# Fitting a nanobody to a charged and hydrophobic surface

How does a binder cover hydrophobic side chains when charged ones lie right beside them? Burying hydrocarbon is favorable, but taking water from a charge is costly unless a polar partner replaces it. This is the problem posed by a patch of strands and loops on the target, NADPH-dependent 7-cyano-7-deazaguanine reductase from Acinetobacter.

Target sequence: MNEEEQVLKFIDPNNIVVTLKTTNNFETAELTDQRGIVYYLKRVKTKNGIRLENGNTSIHFNSGSGILKIGQGRPIKVIEVKS

Starting nanobody: EVQLVESGGGVVQPGGSLRLSCAASGFTFSNYDMSWVRQAPGKGPEWVSAIFVGFGEIYYADSVKGRFTISRDNSKNTLYLQMNSLRPEDTALYYCAKDTAYTYYFPIPISSQGTLVTVSS

Computed backbone of the complex, before any changes:
């Protein structure tokens, strides 16, 4: 029942769009960057929000805002797009 | 007016350590994300580390991960960078920067003169 796909979309001020797809309530997720590259992330414990990471790629979000880091790029603030 | 004053740079041998400081004034320091950026001679700026206020998240460039530690003391309006196991490639002018959510692209808005770190035998 709770195995349905969830897809979240995040953007930054420079219109960088990533999608985060999960089927297990963010215990794992697929992050697809603007080039179409897919990163397979795992949830890690945090005090607030949801953090997923694998190597140098991570996303940490709460209440529609987050911090995204892709590979060797610097971390940026992102906002979830609801529609 | 916003002011950022870096200090703590110098000449050090490979494997050595330095602690950089960034004294901030002209804004509510505790409300802003902060970062360290460096510029090696003849190269463009390179992001080094960032500390975010919301979740308190800390990030490092791969080239410094495990060797450098960013921290802040909001009571002193001061940002720090502890640099251990220094290498010749860490030689650069180091700046602090207000706001880390700025852009993916360089240049990062830098409002400081920086502090020079030279790692050489």
């Amino acid at each position: 029942m709770n195995e349905e796909e969830q897809v979240l979309k995040f953007i930054d001020p420079n219109n960088i769009v990533v999608t985060l797809k999960t089927t297990n309530n963010f215990e794992t997720a697929e992050l697809t960057d603007q080039r179409g590259i897919v990163y397979y992330l795992k949830r890690v414990k945090t005090k607030n929000g949801i953090r997923l990471e694998n190597g140098n790629t991570s996303i940490h979000f709460n209440s529609g805002s987050g911090i995204l880091k892709i590979g060797q790029g610097r971390p940026i603030k992102v906002i979830e797009v609801k529609s | 007016e916003v002011q950022l004053v870096e200090s703590g740079g110098g000449v050090v041998q490979p494997g050595g350590s330095l602690r950089l400081s960034c004294a901030a004034s002209g804004f509510t320091f505790s409300n802003y994300d902060m970062s360290w950026v460096r510029q090696a001679p003849g190269k463009g700026p390179e992001w080094v580390s960032a500390i975010f206020v919301g979740f308190g998240e800390i990030y490092y460039a791969d080239s410094v991960k495990g060797r450098f530690t960013i921290s802040r003391d909001n009571s002193k309006n001061t940002l720090y960078l502890q640099m251990n196991s220094l290498r010749p490639e860490d030689t650069a002018l180091y700046y602090c920067a207000k706001d880390t959510a700025y852009t993916y692209y360089f240049p990062i808005p830098i409002s400081s003169q920086g502090t020079l770190v030279t790692v050489s035998s």

All structures and binding outcomes here come from computation, not measurement. Each candidate is compared with the parent, the best design so far. Swaps are always in the binder, and numbering runs sequentially along each chain instead of following an antibody scheme.

## 1. Position 59

If you try leucine in place of Tyr59, what do you anticipate for binding?

Prediction: A large decline. Tyr59 hydrogen-bonds to the target's Arg51 and rests against its Ile67, Lys69 and Pro75. Leucine has neither ring nor hydroxyl, which may explain why this candidate cannot be placed reliably on the target.

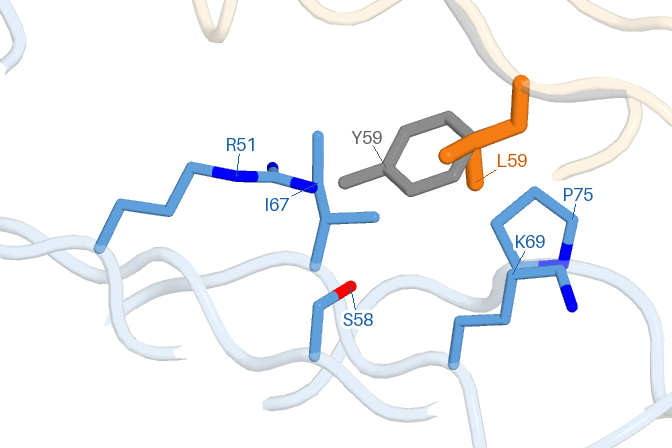
Leucine (orange) in place of Tyr59 (gray), overlaid on the parent's pose, with target Arg51, Ile67, Lys69 and Pro75 (blue). Each close-up shows one of several predicted models, with close polar atoms joined by dashes; the text counts only contacts that most of the models share.

## 2. Position 108

What happens when the binder carries serine in place of Ile108?

Prediction: Binding probably stays level. Isoleucine's packing against target Arg74 disappears, while binder Thr100 gains a backbone hydrogen bond to that arginine, perhaps compensating. The parent is kept.

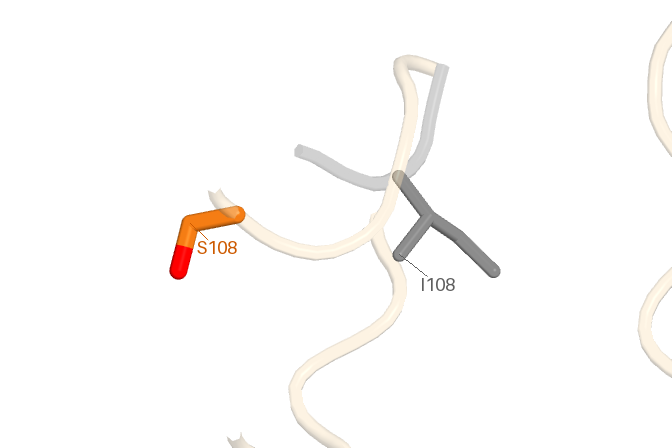
Serine in place of Ile108, with the parent overlaid on the new pose and no target residue near enough to draw.

## 3. Position 59

Consider tryptophan in place of Tyr59. Does it raise, lower or preserve binding?

Prediction: Lowers it sharply. No dependable binding arrangement emerges. Tryptophan is aromatic, but its larger ring system may fit poorly against target Ile67, Lys69 and Pro75, and it offers no hydroxyl to Arg51.

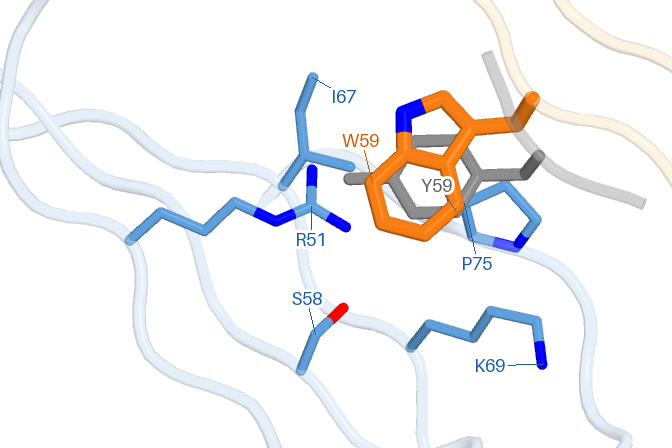
Tryptophan in place of Tyr59, with target Arg51, Ile67, Lys69 and Pro75.

## 4. Position 59

Is arginine in place of Tyr59 positive, negative or null for affinity?

Prediction: Strongly negative, most likely. The binder's position becomes uncertain. Besides removing the ring, the swap would bring positive charge near target Arg51 and Lys69, plausibly causing repulsion.

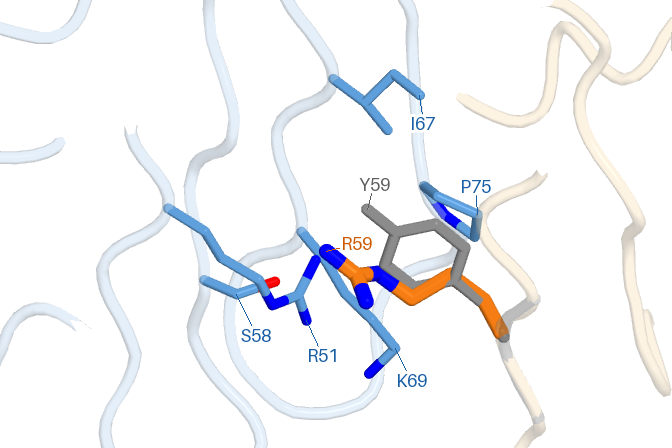
Arginine in place of Tyr59, overlaid on the parent's pose, with target Arg51, Ile67, Lys69 and Pro75.

## 5. Position 59

Does phenylalanine in place of Tyr59 make the binder less effective?

Prediction: Yes, less effective. The decline is milder than with leucine, tryptophan or arginine, though the modelled complex is again unreliable. Only the hydroxyl is removed, suggesting that both its bond to target Arg51 and the ring's shape matter.

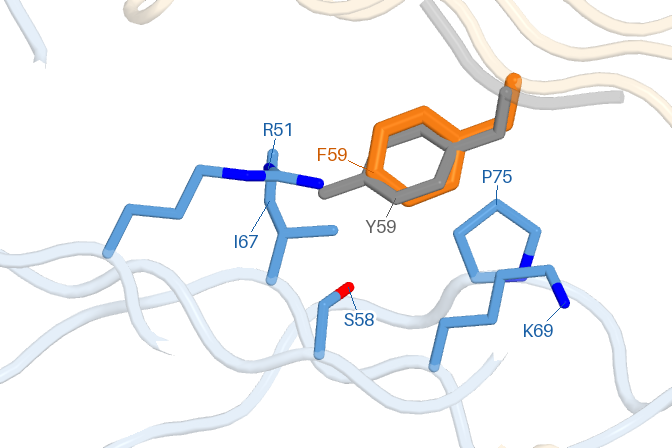
Phenylalanine in place of Tyr59, with target Arg51, Ile67, Lys69 and Pro75.

## 6. Positions 59 and 105

What would you expect from phenylalanine in place of Tyr59 plus tryptophan in place of Tyr105?

Prediction: A decline. In the parent, Tyr105 lies against target Asn14, but this candidate's contacts are too uncertain to read. Phenylalanine at 59 is already unfavorable alone, and tryptophan does not rescue it.

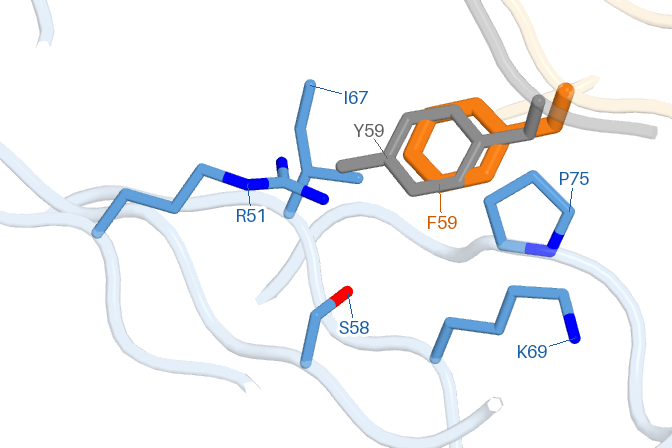
Phenylalanine in place of Tyr59 in the double swap, with target Arg51, Ile67, Lys69 and Pro75.

## 7. Position 55

How does binding respond to isoleucine in place of Phe55?

Prediction: It probably stays level. Phenylalanine touches target Asn48, His60 and Asn62, whereas isoleucine meets His60 and Ile67. One hydrophobic contact surface apparently substitutes for another, and the parent stands.

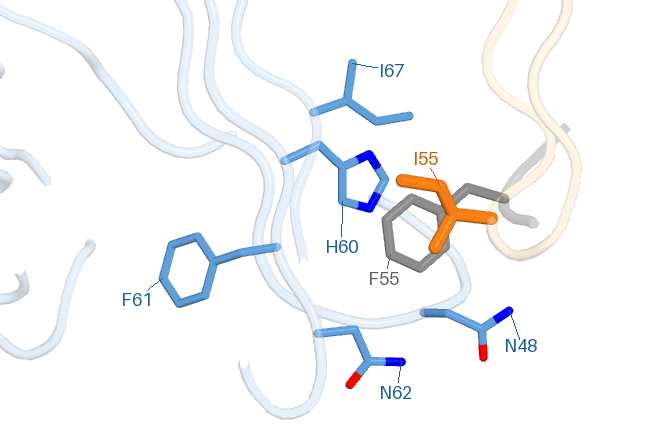
Isoleucine in place of Phe55, with target Asn48, His60, Asn62 and Ile67.

## 8. Position 108

Take proline in place of Ile108. Is binding raised, lowered or preserved?

Prediction: Preserved. Proline only grazes target Arg74, where isoleucine packs against it. Together with the serine result, this suggests that the contact contributes little. Isoleucine stays.

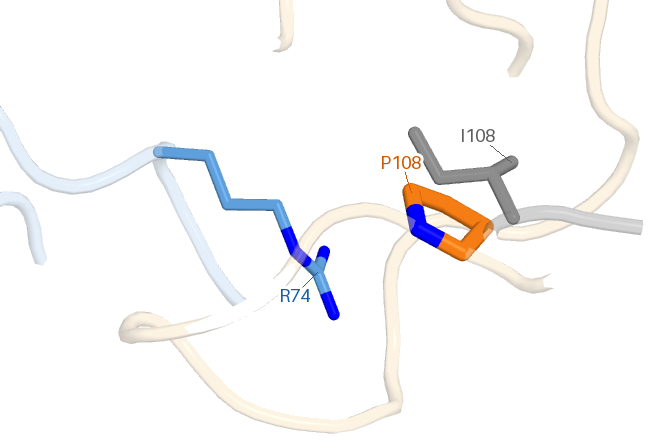
Proline in place of Ile108, with target Arg74.

## 9. Positions 55 and 103

How would you rate histidine in place of Phe55 plus asparagine in place of Thr103 for affinity?

Prediction: Negative, most likely. The parent's Phe55 packs around target His60, and its Thr103 makes a backbone hydrogen bond to target Arg74. The candidate has no trustworthy placement, and the effects of its swaps cannot be separated.

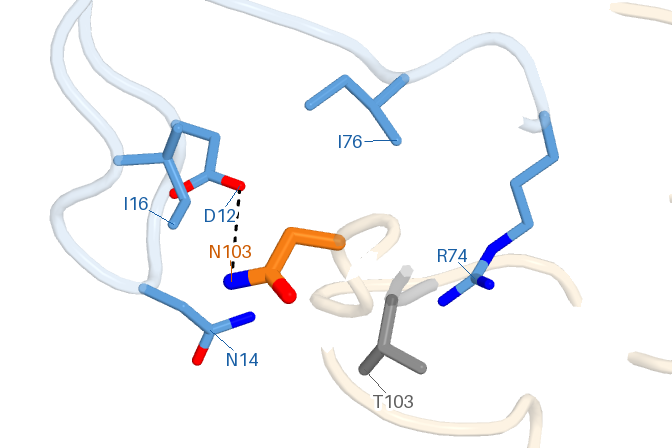
Asparagine in place of Thr103, with target Asp12, Asn14, Ile16, Arg74 and Ile76.

## 10. Positions 54 and 101

Do leucine in place of Gly54 and glycine in place of Ala101 render the binder less effective?

Prediction: No, far more effective. Neither original residue has a persistent target contact. Leu54 now lies across target Ser65, Gly66 and Ile67, and Gly101 forms a backbone-to-backbone hydrogen bond with target Lys77. Binder Phe55 also reaches target Ile67.

Leucine plausibly buries more surface, while glycine may let the backbone approach more closely, but neither is tested alone. Both swaps carry forward in the new parent.

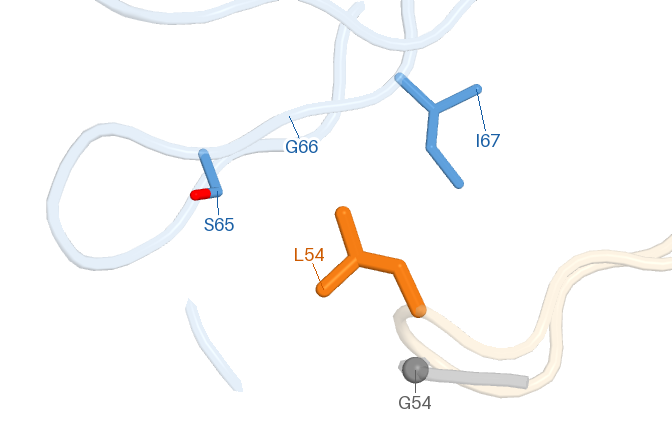
Leucine in place of Gly54, with target Ser65, Gly66 and Ile67.

## 11. Position 52

If you try tyrosine in place of Phe52, what outcome do you anticipate?

Prediction: A decline. The ring still sits against target Ile67, Pro75 and Lys77, and tyrosine adds a hydrogen bond to the backbone of that proline. The contacts do not explain the loss, a reminder that an extra hydrogen bond need not help.

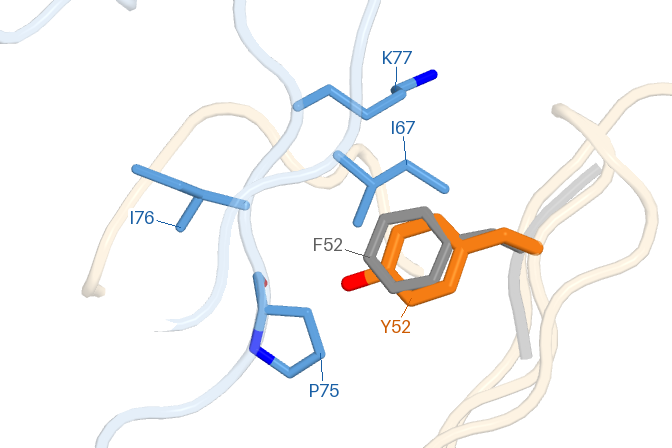
Tyrosine in place of Phe52, with target Ile67, Pro75, Ile76 and Lys77.

## 12. Position 57

What happens with aspartate in place of Glu57?

Prediction: Binding probably improves. Aspartate keeps the salt bridge to target Arg51 and the hydrogen bond and packing with His60, and adds contact with Ile67. Binder Phe55 trades target Ile67 for Asn48, and binder Ile108 regains target Arg74. The shorter acid may hold the same partners more snugly. This candidate becomes the parent.

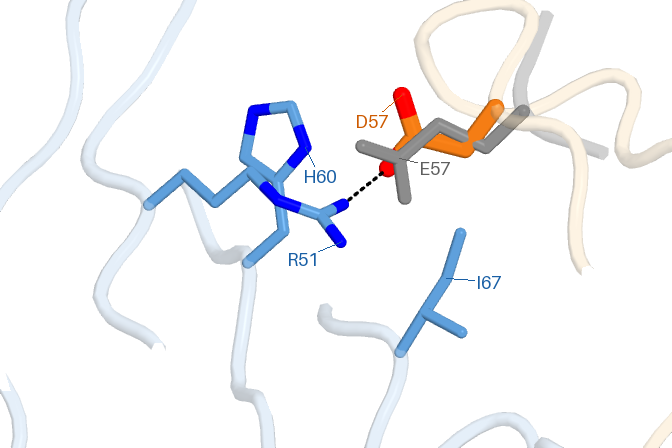
Aspartate in place of Glu57, with target Arg51, His60 and Ile67.

## 13. Positions 55 and 59

Consider isoleucine in place of Phe55 with valine in place of Tyr59. Do they raise, lower or preserve binding?

Prediction: Lower it greatly. No convincing complex forms in the model. Isoleucine at 55 is neutral in the starting design, so suspicion falls on losing tyrosine's packing and its bond to target Arg51, although valine is not tested alone.

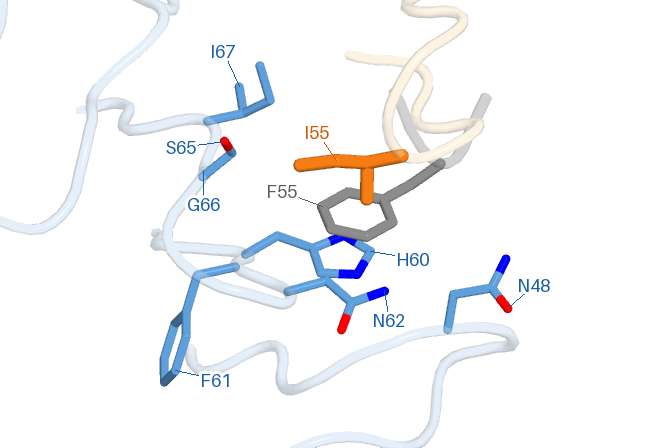
Isoleucine in place of Phe55, with target Asn48, His60, Phe61, Asn62 and Ile67.

## 14. Positions 104 and 105

Are arginine in place of Tyr104 and tryptophan in place of Tyr105 together positive, negative or null for affinity?

Prediction: Null, most likely. Both tyrosines touch target Ile16, and Tyr104 also meets target Ile76. The new arginine merely brushes target Asn14 and Arg74, and binder Ile108 loses its packing. Tryptophan gains a backbone hydrogen bond to target Arg74, possibly offsetting these losses. Neither swap is kept.

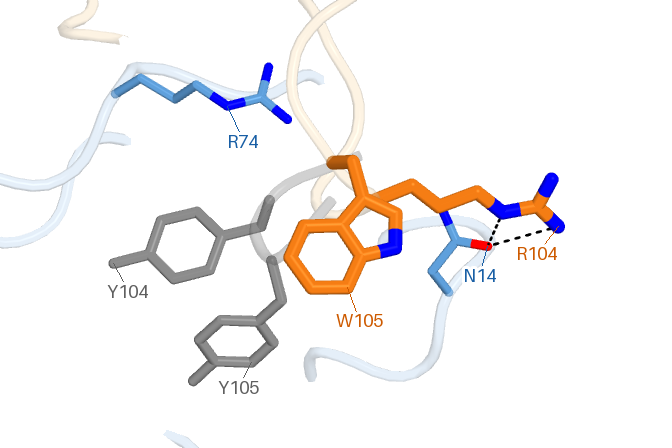
Arginine in place of Tyr104 and tryptophan in place of Tyr105, with target Asn14 and Arg74 and the parent overlaid on the new pose.

## 15. Position 102

Does methionine in place of Tyr102 make the binder less effective?

Prediction: No, about equally effective. Tyr102 contacts target Pro13, Lys77 and Ile79 and makes a backbone hydrogen bond to Asn14. Methionine retains only the packing against Pro13 and Lys77, which seems sufficient. The parent is unchanged.

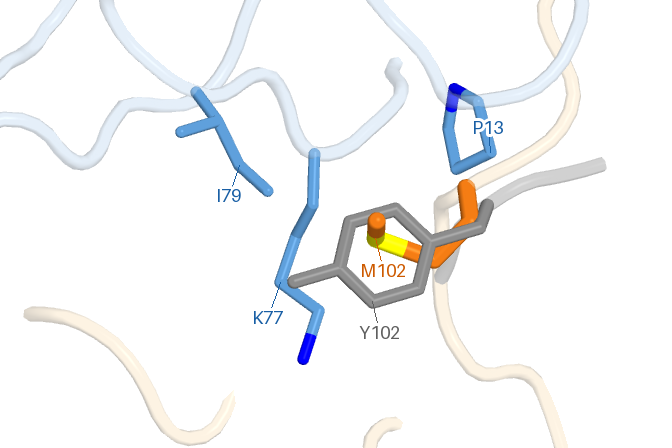
Methionine in place of Tyr102, with target Pro13, Lys77 and Ile79.

## 16. Positions 55 and 104

What would you anticipate from histidine in place of Phe55 and methionine in place of Tyr104?

Prediction: A large decline. Methionine preserves tyrosine's contacts with target Ile16 and Ile76, but histidine keeps only target His60, losing Asn48, Phe61 and Asn62. Both candidates with histidine at 55 decline, hinting that the more polar ring suits this spot poorly, though neither isolates it.

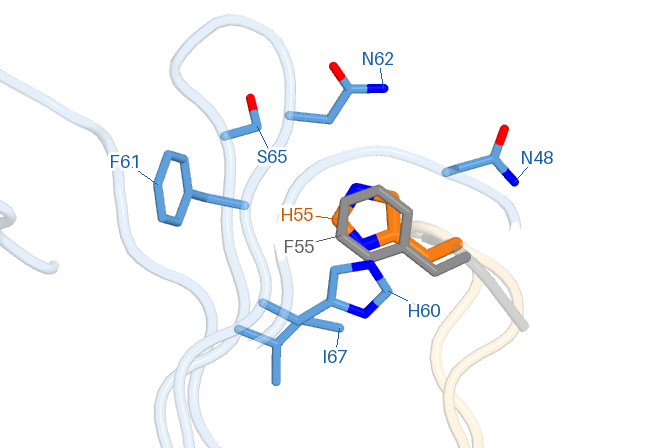
Histidine in place of Phe55, with target Asn48, His60, Phe61 and Asn62.

## 17. Positions 57 and 102

What happens when the binder carries glycine in place of Asp57 and phenylalanine in place of Tyr102?

Prediction: Binding probably deteriorates. Neither new residue holds a lasting contact, so the salt bridge to target Arg51 and the packing around target Pro13 vanish. Binder Thr103 loses its bond to target Arg74 and binder Tyr104 leaves target Ile16, although binder Phe55 gains target Ile67. Either swap could be responsible.

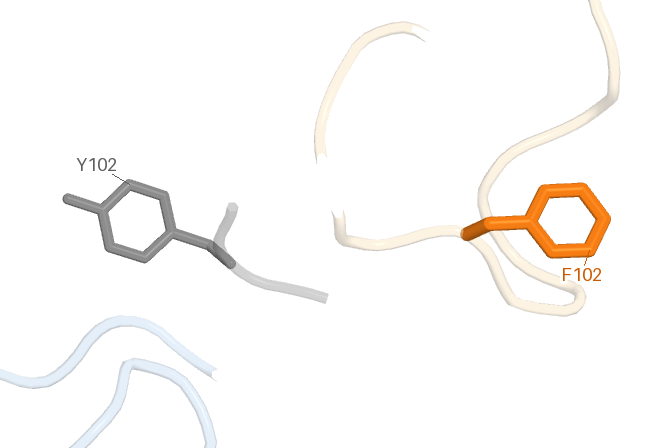
Phenylalanine in place of Tyr102, with the parent overlaid on the new pose and no target residue near enough to draw.

## 18. Positions 59 and 105

Take glutamine in place of Tyr59 with phenylalanine in place of Tyr105. Is binding raised, lowered or preserved?

Prediction: Lowered greatly. Glutamine still touches target Lys69 and Pro75 but loses Ile67 and the bond to Arg51. Phenylalanine at 105 leaves target Ile16 and only skims Arg74, while binder Phe55 loses target Asn48. The single swaps at 59 make glutamine the likelier cause.

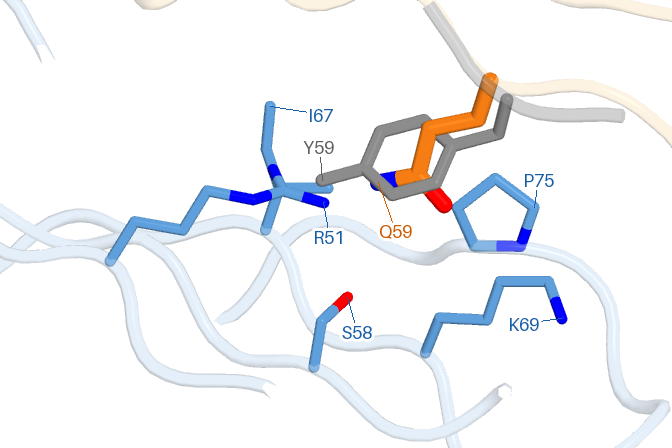
Glutamine in place of Tyr59, with target Arg51, Ile67, Lys69 and Pro75.

## What does this target want from a binder?

The best design is candidate 12, predicted to bind far better than the start. It carries leucine in place of Gly54, aspartate in place of Glu57 and glycine in place of Ala101.

Final sequence: EVQLVESGGGVVQPGGSLRLSCAASGFTFSNYDMSWVRQAPGKGPEWVSAIFVLFGDIYYADSVKGRFTISRDNSKNTLYLQMNSLRPEDTALYYCAKDTGYTYYFPIPISSQGTLVTVSS

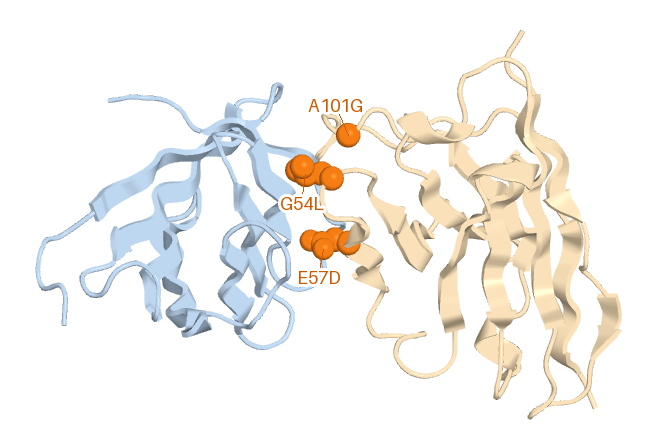
The whole final complex, with the target pale blue, the binder pale orange and side chains that differ from the start as orange spheres.

The predictions favor polar partners for target Arg51 alongside hydrophobic cover for target Ile67. Binder Tyr59 supplies both, and at 57 the short acid aspartate is preferred to glutamate. Binder Phe52 and Leu54 extend the cover, with Leu54 favored as a pair with Gly101, whose backbone meets target Lys77. Position 55 appears to suit a nonpolar side chain.

Around this core, binder Asp33 pairs with target Lys77, binder Trp47 rests on target Lys69, Arg74 and Pro75, and binder Asp62 hydrogen-bonds to target Asn56 and Gln72, though no swap tests them. Binder positions 102, 104, 105 and 108 accept some changes without predicted gain.

The predictions argue most firmly against replacing Tyr59, even with another aromatic residue. They also disfavor tyrosine at 52 and, on the weaker evidence of paired swaps, histidine at 55 and loss of the acid at 57.